# Tuning a minibinder against a glycoside hydrolase family 57 protein

The target was a bacterial protein annotated as containing a glycoside hydrolase family 57 N-terminal domain. Its largely helical site combined a charged patch (K12, D13, K16) with a hydrophobic surface (V15, F19, L20, L23, I59, W62).

Target sequence: MGFIKIKLKKRKDIVKFNFLYSLHQHLGWPRSDKYNPEQIYIYTTDDLFDINKKVLFRIKNWVSFDII

The starting binder, the first lead, had three helices and 77 residues: MEEEYIELFKEFMKKIMDNEDLDEEYEEFMEEFDKVFDEAYEETGNDVDEETQRKIYPRVFKSMYGKAEKMLKKIKG

In silico complex, binder last:
Amino acid sequence: MGFIKIKLKKRKDIVKFNFLYSLHQHLGWPRSDKYNPEQIYIYTTDDLFDINKKVLFRIKNWVSFDII
Amino acid sequence: MEEEYIELFKEFMKKIMDNEDLDEEYEEFMEEFDKVFDEAYEETGNDVDEETQRKIYPRVFKSMYGKAEKMLKKIKG
Repeated sequence: MGFIKIKLKKRKDIVKFNFLYSLHQHLGWPRSDKYNPEQIYIYTTDDLFDINKKVLFRIKNWVSFDII
Repeated sequence: MEEEYIELFKEFMKKIMDNEDLDEEYEEFMEEFDKVFDEAYEETGNDVDEETQRKIYPRVFKSMYGKAEKMLKKIKG
């Protein structure tokens, strides 16, 4: 169990990112940071990390963010 | 009844995102999606909470449903 951390370039894109990520079932649980909501922690299992990375690189065509 | 269209729209969007050909029509669709989403966000609020999402998603669905269906038709032939 672990997480992937991303930082959105625009706070308003949180809603857009959540929608696009939600299109892929059973990948993980994105959670926005309470104080910096543009920082999103995606909690997932080790065996799903590669799939999550592929999906995140796909979403990068739609939303600007960094994986940190 | 409205939930049926929402689920179809989500299926359309997933299939569009799974398309690996990022041609000019794909780029135009992404730009339109971004524009519609931003406009819905501007009109409903500046917050990012769940209540704002519930107001934004139906507006985006209504604006983009036909465009997503049309885009899928072009992808599939």

All complexes were modeled, so structures and binding outcomes alike were predictions, not measurements. Every mutation below was made in the binder.

## E20D/L22F/Q53F

Loop residues E20 and L22 grazed target R58 and N61, while Q53 in helix 3 rested against target V15. The variant was predicted to be harmful. It yielded no reliable pose, leaving the cause uncertain, although phenylalanine may have been too bulky beside V15.

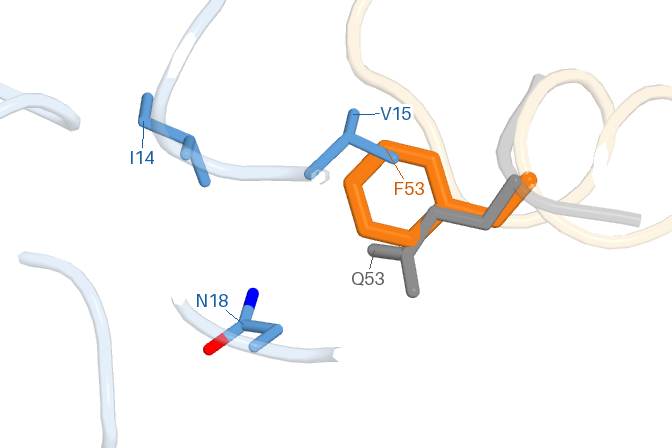
Q53F near target I14, V15 and N18, with the old side chain gray, the new one orange and target residues blue. The close-ups each come from a single predicted structure, whose polar contacts are dashed; a bond that most other predictions lack is treated as absent in the text.

## L22P/Y41F/Y57R

Besides L22, this variant changed Y41 in helix 2, which touched target K12, and Y57 in helix 3, which contacted target V15 and F19 and hydrogen-bonded to F19's backbone. The mutations were predicted to be harmless, and the lead stood. F41 still met K12, R57 kept only the F19 packing, and P22 made no steady contact. Neither tyrosine hydroxyl seemed essential.

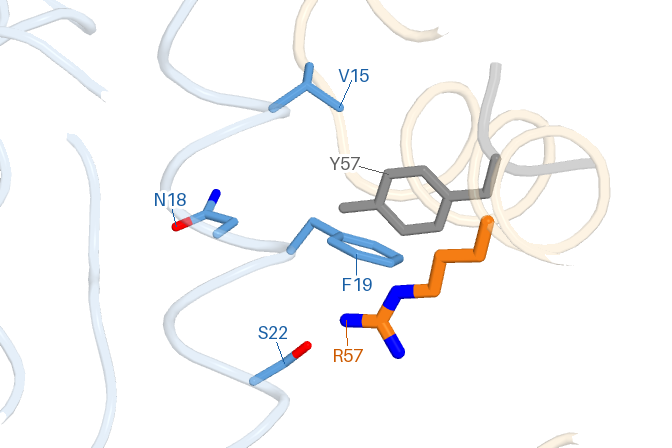
Y57R beside target V15, N18, F19 and S22.

## D34Y/D38Q/Y41F

In helix 2, D34 formed a salt bridge with target K16, D38 bridged to K12 and K16, and Y41 lay against K12. Replacing all three was predicted to be very harmful, and no dependable pose emerged. Since Y41F had been tolerated, the likelier cause was losing the acids that complemented the target's lysines.

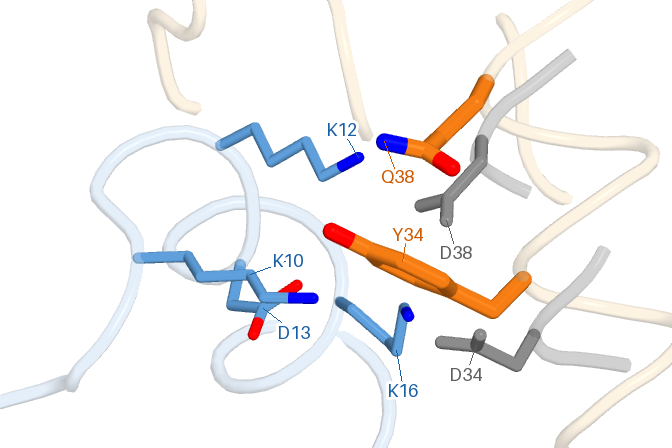
D34Y/D38Q laid onto the earlier pose, near target K10, K12, D13 and K16.

## M17Y/Y41W/Q53T

M17 in helix 1 nestled among target L20, H24, I59 and W62, while Y41 and Q53 touched target K12 and V15. The combination was predicted to be harmless but did not displace the lead. The binder shifted: Y17 met target I51, K54 and V55, W41 covered R11, K12 and V15, and T53 only brushed V15. New contacts may have offset weakened packing around target W62.

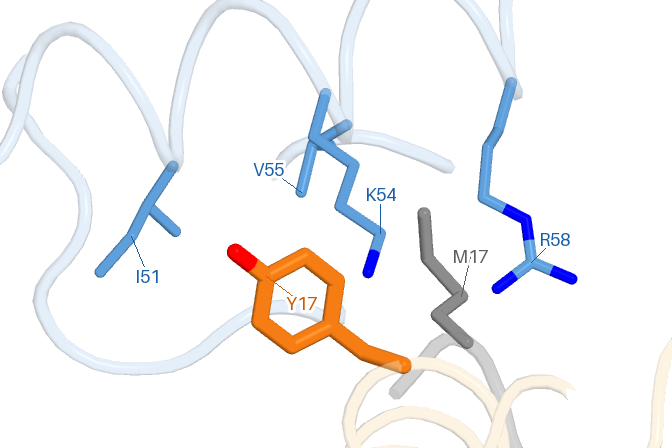
M17Y near target I51, K54, V55 and R58, with the old binder laid onto the new pose.

## I16M/M17Q/V48I

I16 and M17 both contacted target W62, and loop residue V48 touched target I14 and V15. These mutations were predicted to be harmful. Q17 hydrogen-bonded to target H24 and R58, and I48 met R11 and V15, but positions 16 and 17 both left W62. Polar contacts apparently could not replace the hydrophobic packing.

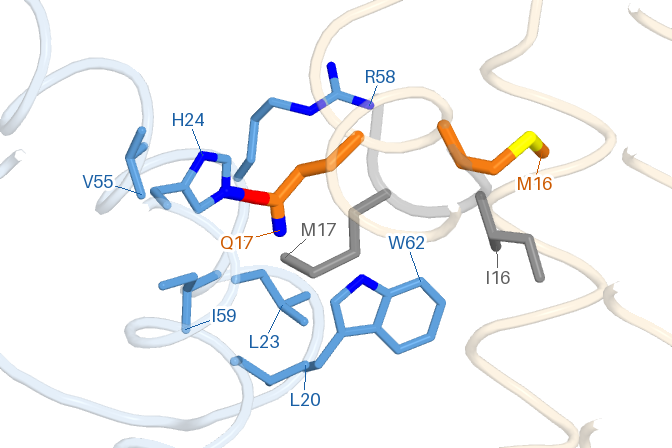
M17Q/I16M among target L20, L23, H24, R58, I59 and W62.

## M17Q/Y26R/F33Y

Alongside M17, two helix 2 residues met target W62: Y26 hydrogen-bonded to it, and F33 packed between it and target K16, F19 and L20. This set was predicted to be severely harmful. No credible pose was found, perhaps because all three mutations added polarity against a hydrophobic surface.

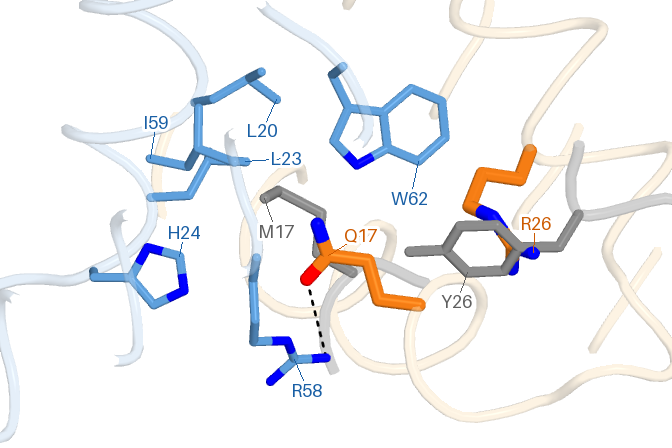
M17Q/Y26R near target L20, H24, R58, I59 and W62.

## D18E/F29Y/D34E

D18 in helix 1 skimmed target H24 and R58, F29 in helix 2 leaned on target W62, and D34 paired with target K16. Though conservative, the changes were predicted to be harmful. E34 preserved the salt bridge, whereas E18 and Y29 lacked steady contacts. Lost packing at position 29 was one plausible cause.

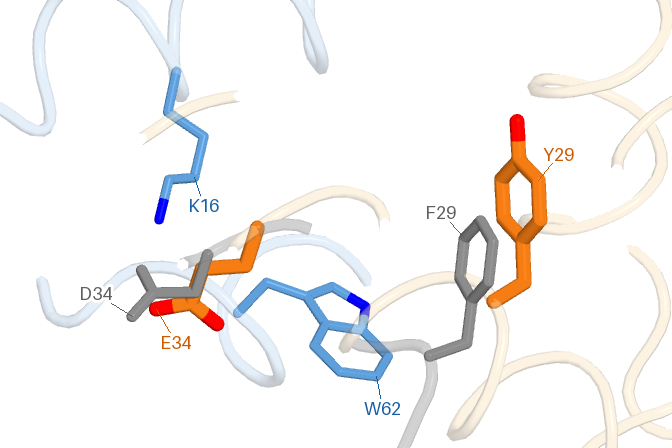
D34E/F29Y with target K16 and W62.

## E20K/Y26H/F33L

E20 lay at the edge of target R58, while Y26 and F33 both pressed on target W62. A harmful effect was predicted. K20 and H26 held no steady contacts, and L33 retained W62 but lost K16, F19 and L20. Leucine probably could not span the surface that phenylalanine had covered.

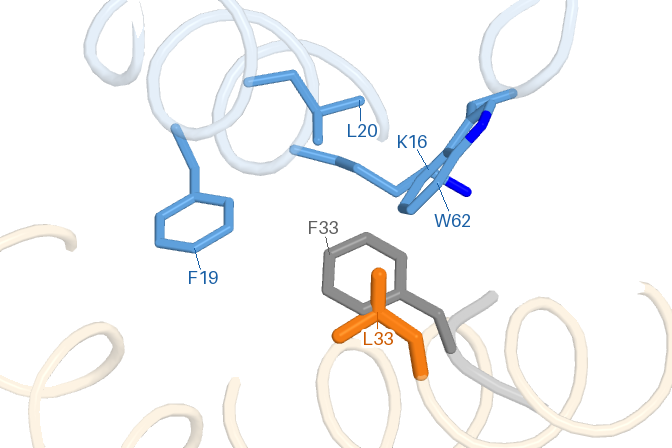
F33L facing target K16, F19, L20 and W62.

## F9D/K10R/F29I

In helix 1, F9 touched target F19 and K10 touched F19 and L23, while F29 met target W62. The variant was predicted to be harmful and had no trustworthy pose. Placing a charged aspartate against the F19 ring was a likely liability, though no mutation was tested alone.

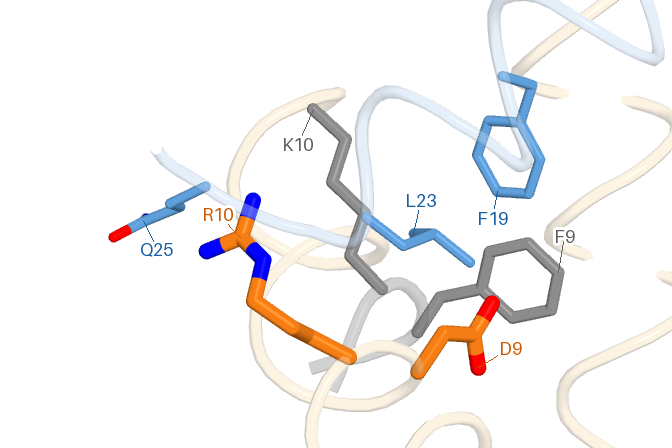
K10R/F9D laid onto the earlier pose, near target F19, L23 and Q25.

## F9I/K10G/F37L

F9 and K10 flanked target F19, and F37 in helix 2 covered target V15 and K16. Shrinking all three was predicted to be harmful. The pose was again uncertain; smaller side chains may have left gaps, and glycine may have weakened helix 1.

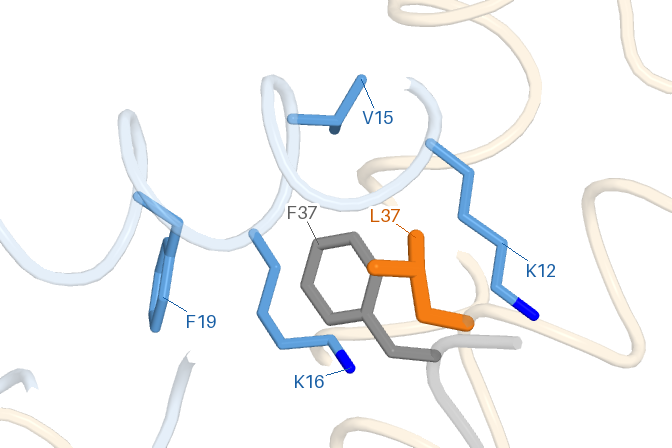
F37L laid onto the earlier pose, near target K12, V15, K16 and F19.

## F33Y/F37A/F61E

F33 and F37 together covered target V15, K16, F19, L20 and W62, whereas F61 in helix 3 had no steady target contact. The mutations were predicted to be harmful. Y33 kept only K16, A37 lost contact, and E61 just reached F19. Stripping away this central hydrophobic packing probably explained the decline.

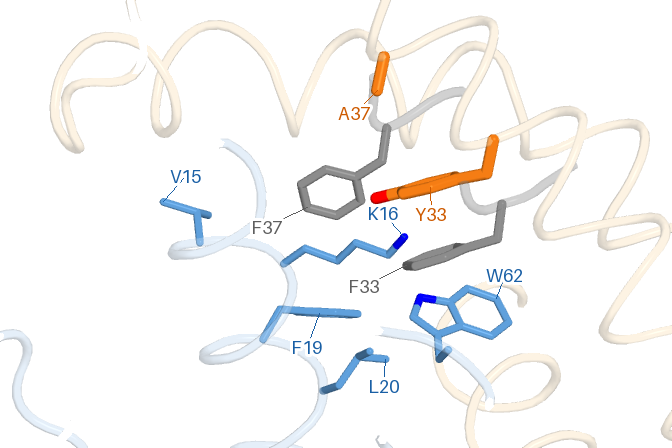
F33Y/F37A opposite target V15, K16, F19, L20 and W62.

## Y41D/Y57W/F61L

Y41 rested on target K12 and Y57 on target V15 and F19, while F61 made no lasting target contact. This variant, too, was predicted to be harmful, with no convincing pose. Position 41 had tolerated other aromatic residues, so losing the ring may have mattered, as may crowding by W57.

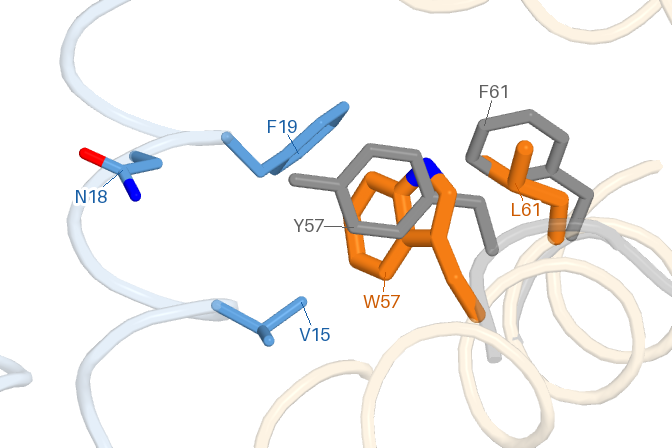
Y57W/F61L near target V15, N18 and F19.

## L22D/Y26W/M30Q

L22 brushed target N61, Y26 bonded to target W62, and M30 in helix 2 touched both. The changes were predicted to be harmless, leaving the lead in place. D22 and W26 made no steady contacts, but Q30 retained W62, and both Q30 and binder E20 hydrogen-bonded to target N61. These bonds may have compensated for losing Y26's contacts.

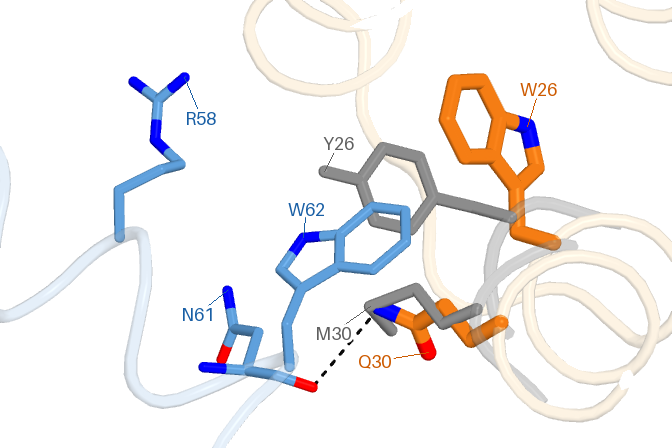
M30Q/Y26W beside target R58, N61 and W62.

## M17L/N19A/M30V

M17 and M30 both contacted target W62, while loop residue N19 had no steady partner. The variant was predicted to be helpful and became the current lead. L17 packed against target R58, I59 and W62, and V30 kept W62. The backbones of L17 and A19 hydrogen-bonded to target R58, and binder D18 bonded to target H24. Compact nonpolar side chains may have seated the end of helix 1 better without sacrificing W62.

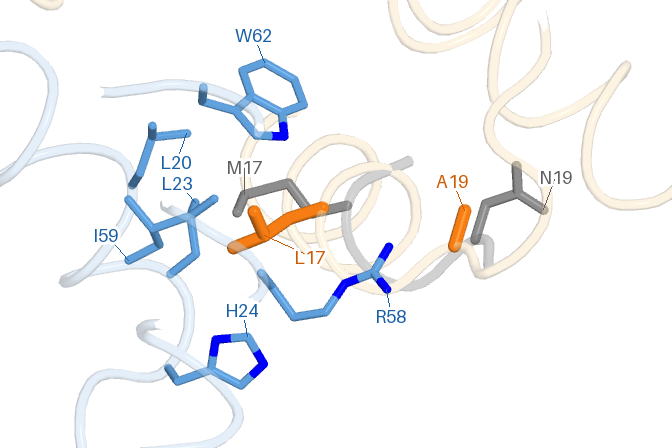
M17L/N19A near target L20, L23, H24, R58, I59 and W62.

## E4I/V36A/T52A

E4, V36 and T52, one in each helix, had no steady contact with the target. Their replacement was predicted to be helpful, and all three mutations were carried forward. The new residues also stayed clear of the target, although binder V48 gained target K12. The contacts offered little explanation; alanine's preference for helices may have contributed.

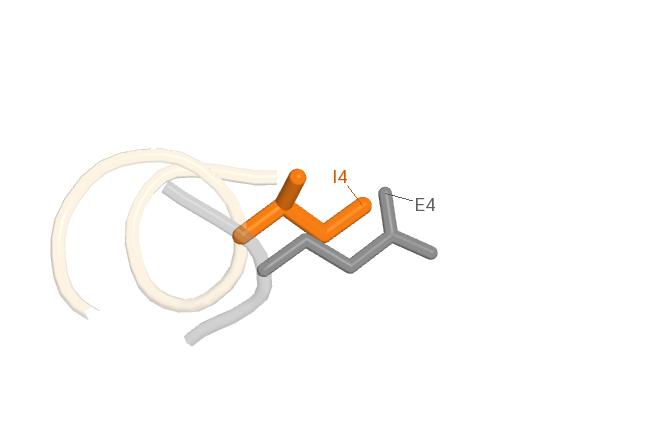
E4I, with no target residue close enough to be drawn.

## K10R/G66A/E69K

In the current lead, K10 rested on target L23, while G66 and E69 in helix 3 lacked target contacts. The set was predicted to be helpful and was retained. R10 kept L23 and added packing and hydrogen bonds with target S22, including its backbone. A66 and K69 made no steady contacts, but replacing glycine may have stabilized helix 3. K10R had earlier appeared in a variant predicted to be harmful, illustrating how grouped mutations obscure individual effects.

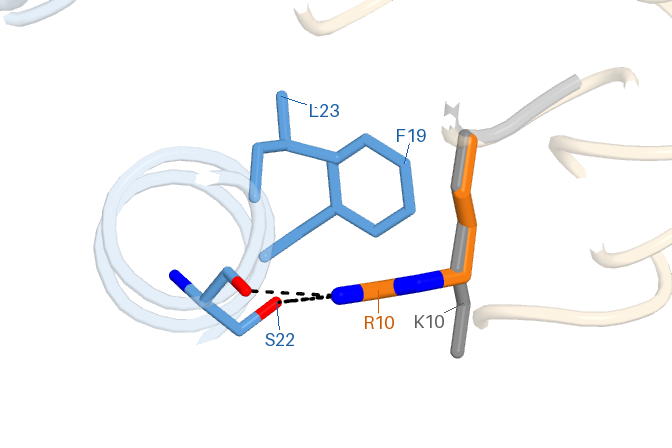
K10R beside target F19, S22 and L23.

## The resulting design

The best design combined M17L/N19A/M30V, E4I/V36A/T52A and K10R/G66A/E69K. It was predicted to be far better than the starting binder, with a confidently modeled interface.

Final sequence: MEEIYIELFREFMKKILDAEDLDEEYEEFVEEFDKAFDEAYEETGNDVDEEAQRKIYPRVFKSMYAKAKKMLKKIKG

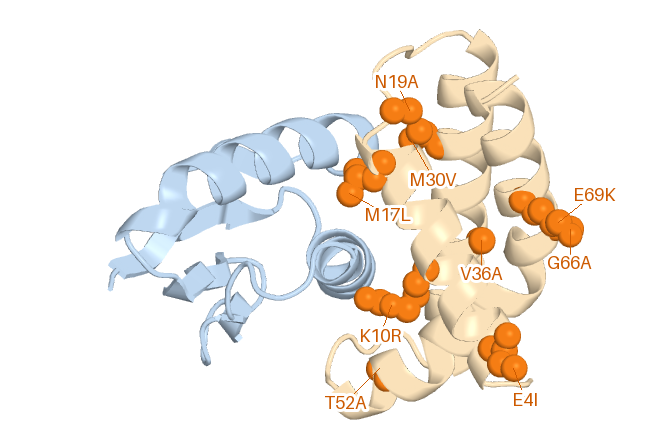
The final complex, with the target pale blue, the binder pale orange and side chains that differ from the start as orange spheres.

## What the target asked of a binder

The predictions favored a hydrophobic center, with binder F9, M13, F33 and F37 against target F19, and M13, I16, L17, F29, V30 and F33 around target W62. Every variant that replaced phenylalanine at 9, 29, 33 or 37 fared worse, though always alongside other mutations.

At the rim, they favored acids at binder positions 34 and 38 facing target K16 and K12, an aromatic residue at 41, and arginine at 10 reaching target S22. Leucine at 17 and alanine at 19 accompanied backbone bonds to target R58. Binder positions 22, 26, 30, 53 and 57 accepted some substitutions.

The changes to avoid, on these predictions, were shrinking the central aromatic side chains, adding polarity against target F19 or at binder positions 17 and 33, and removing both acids opposite the target's lysines.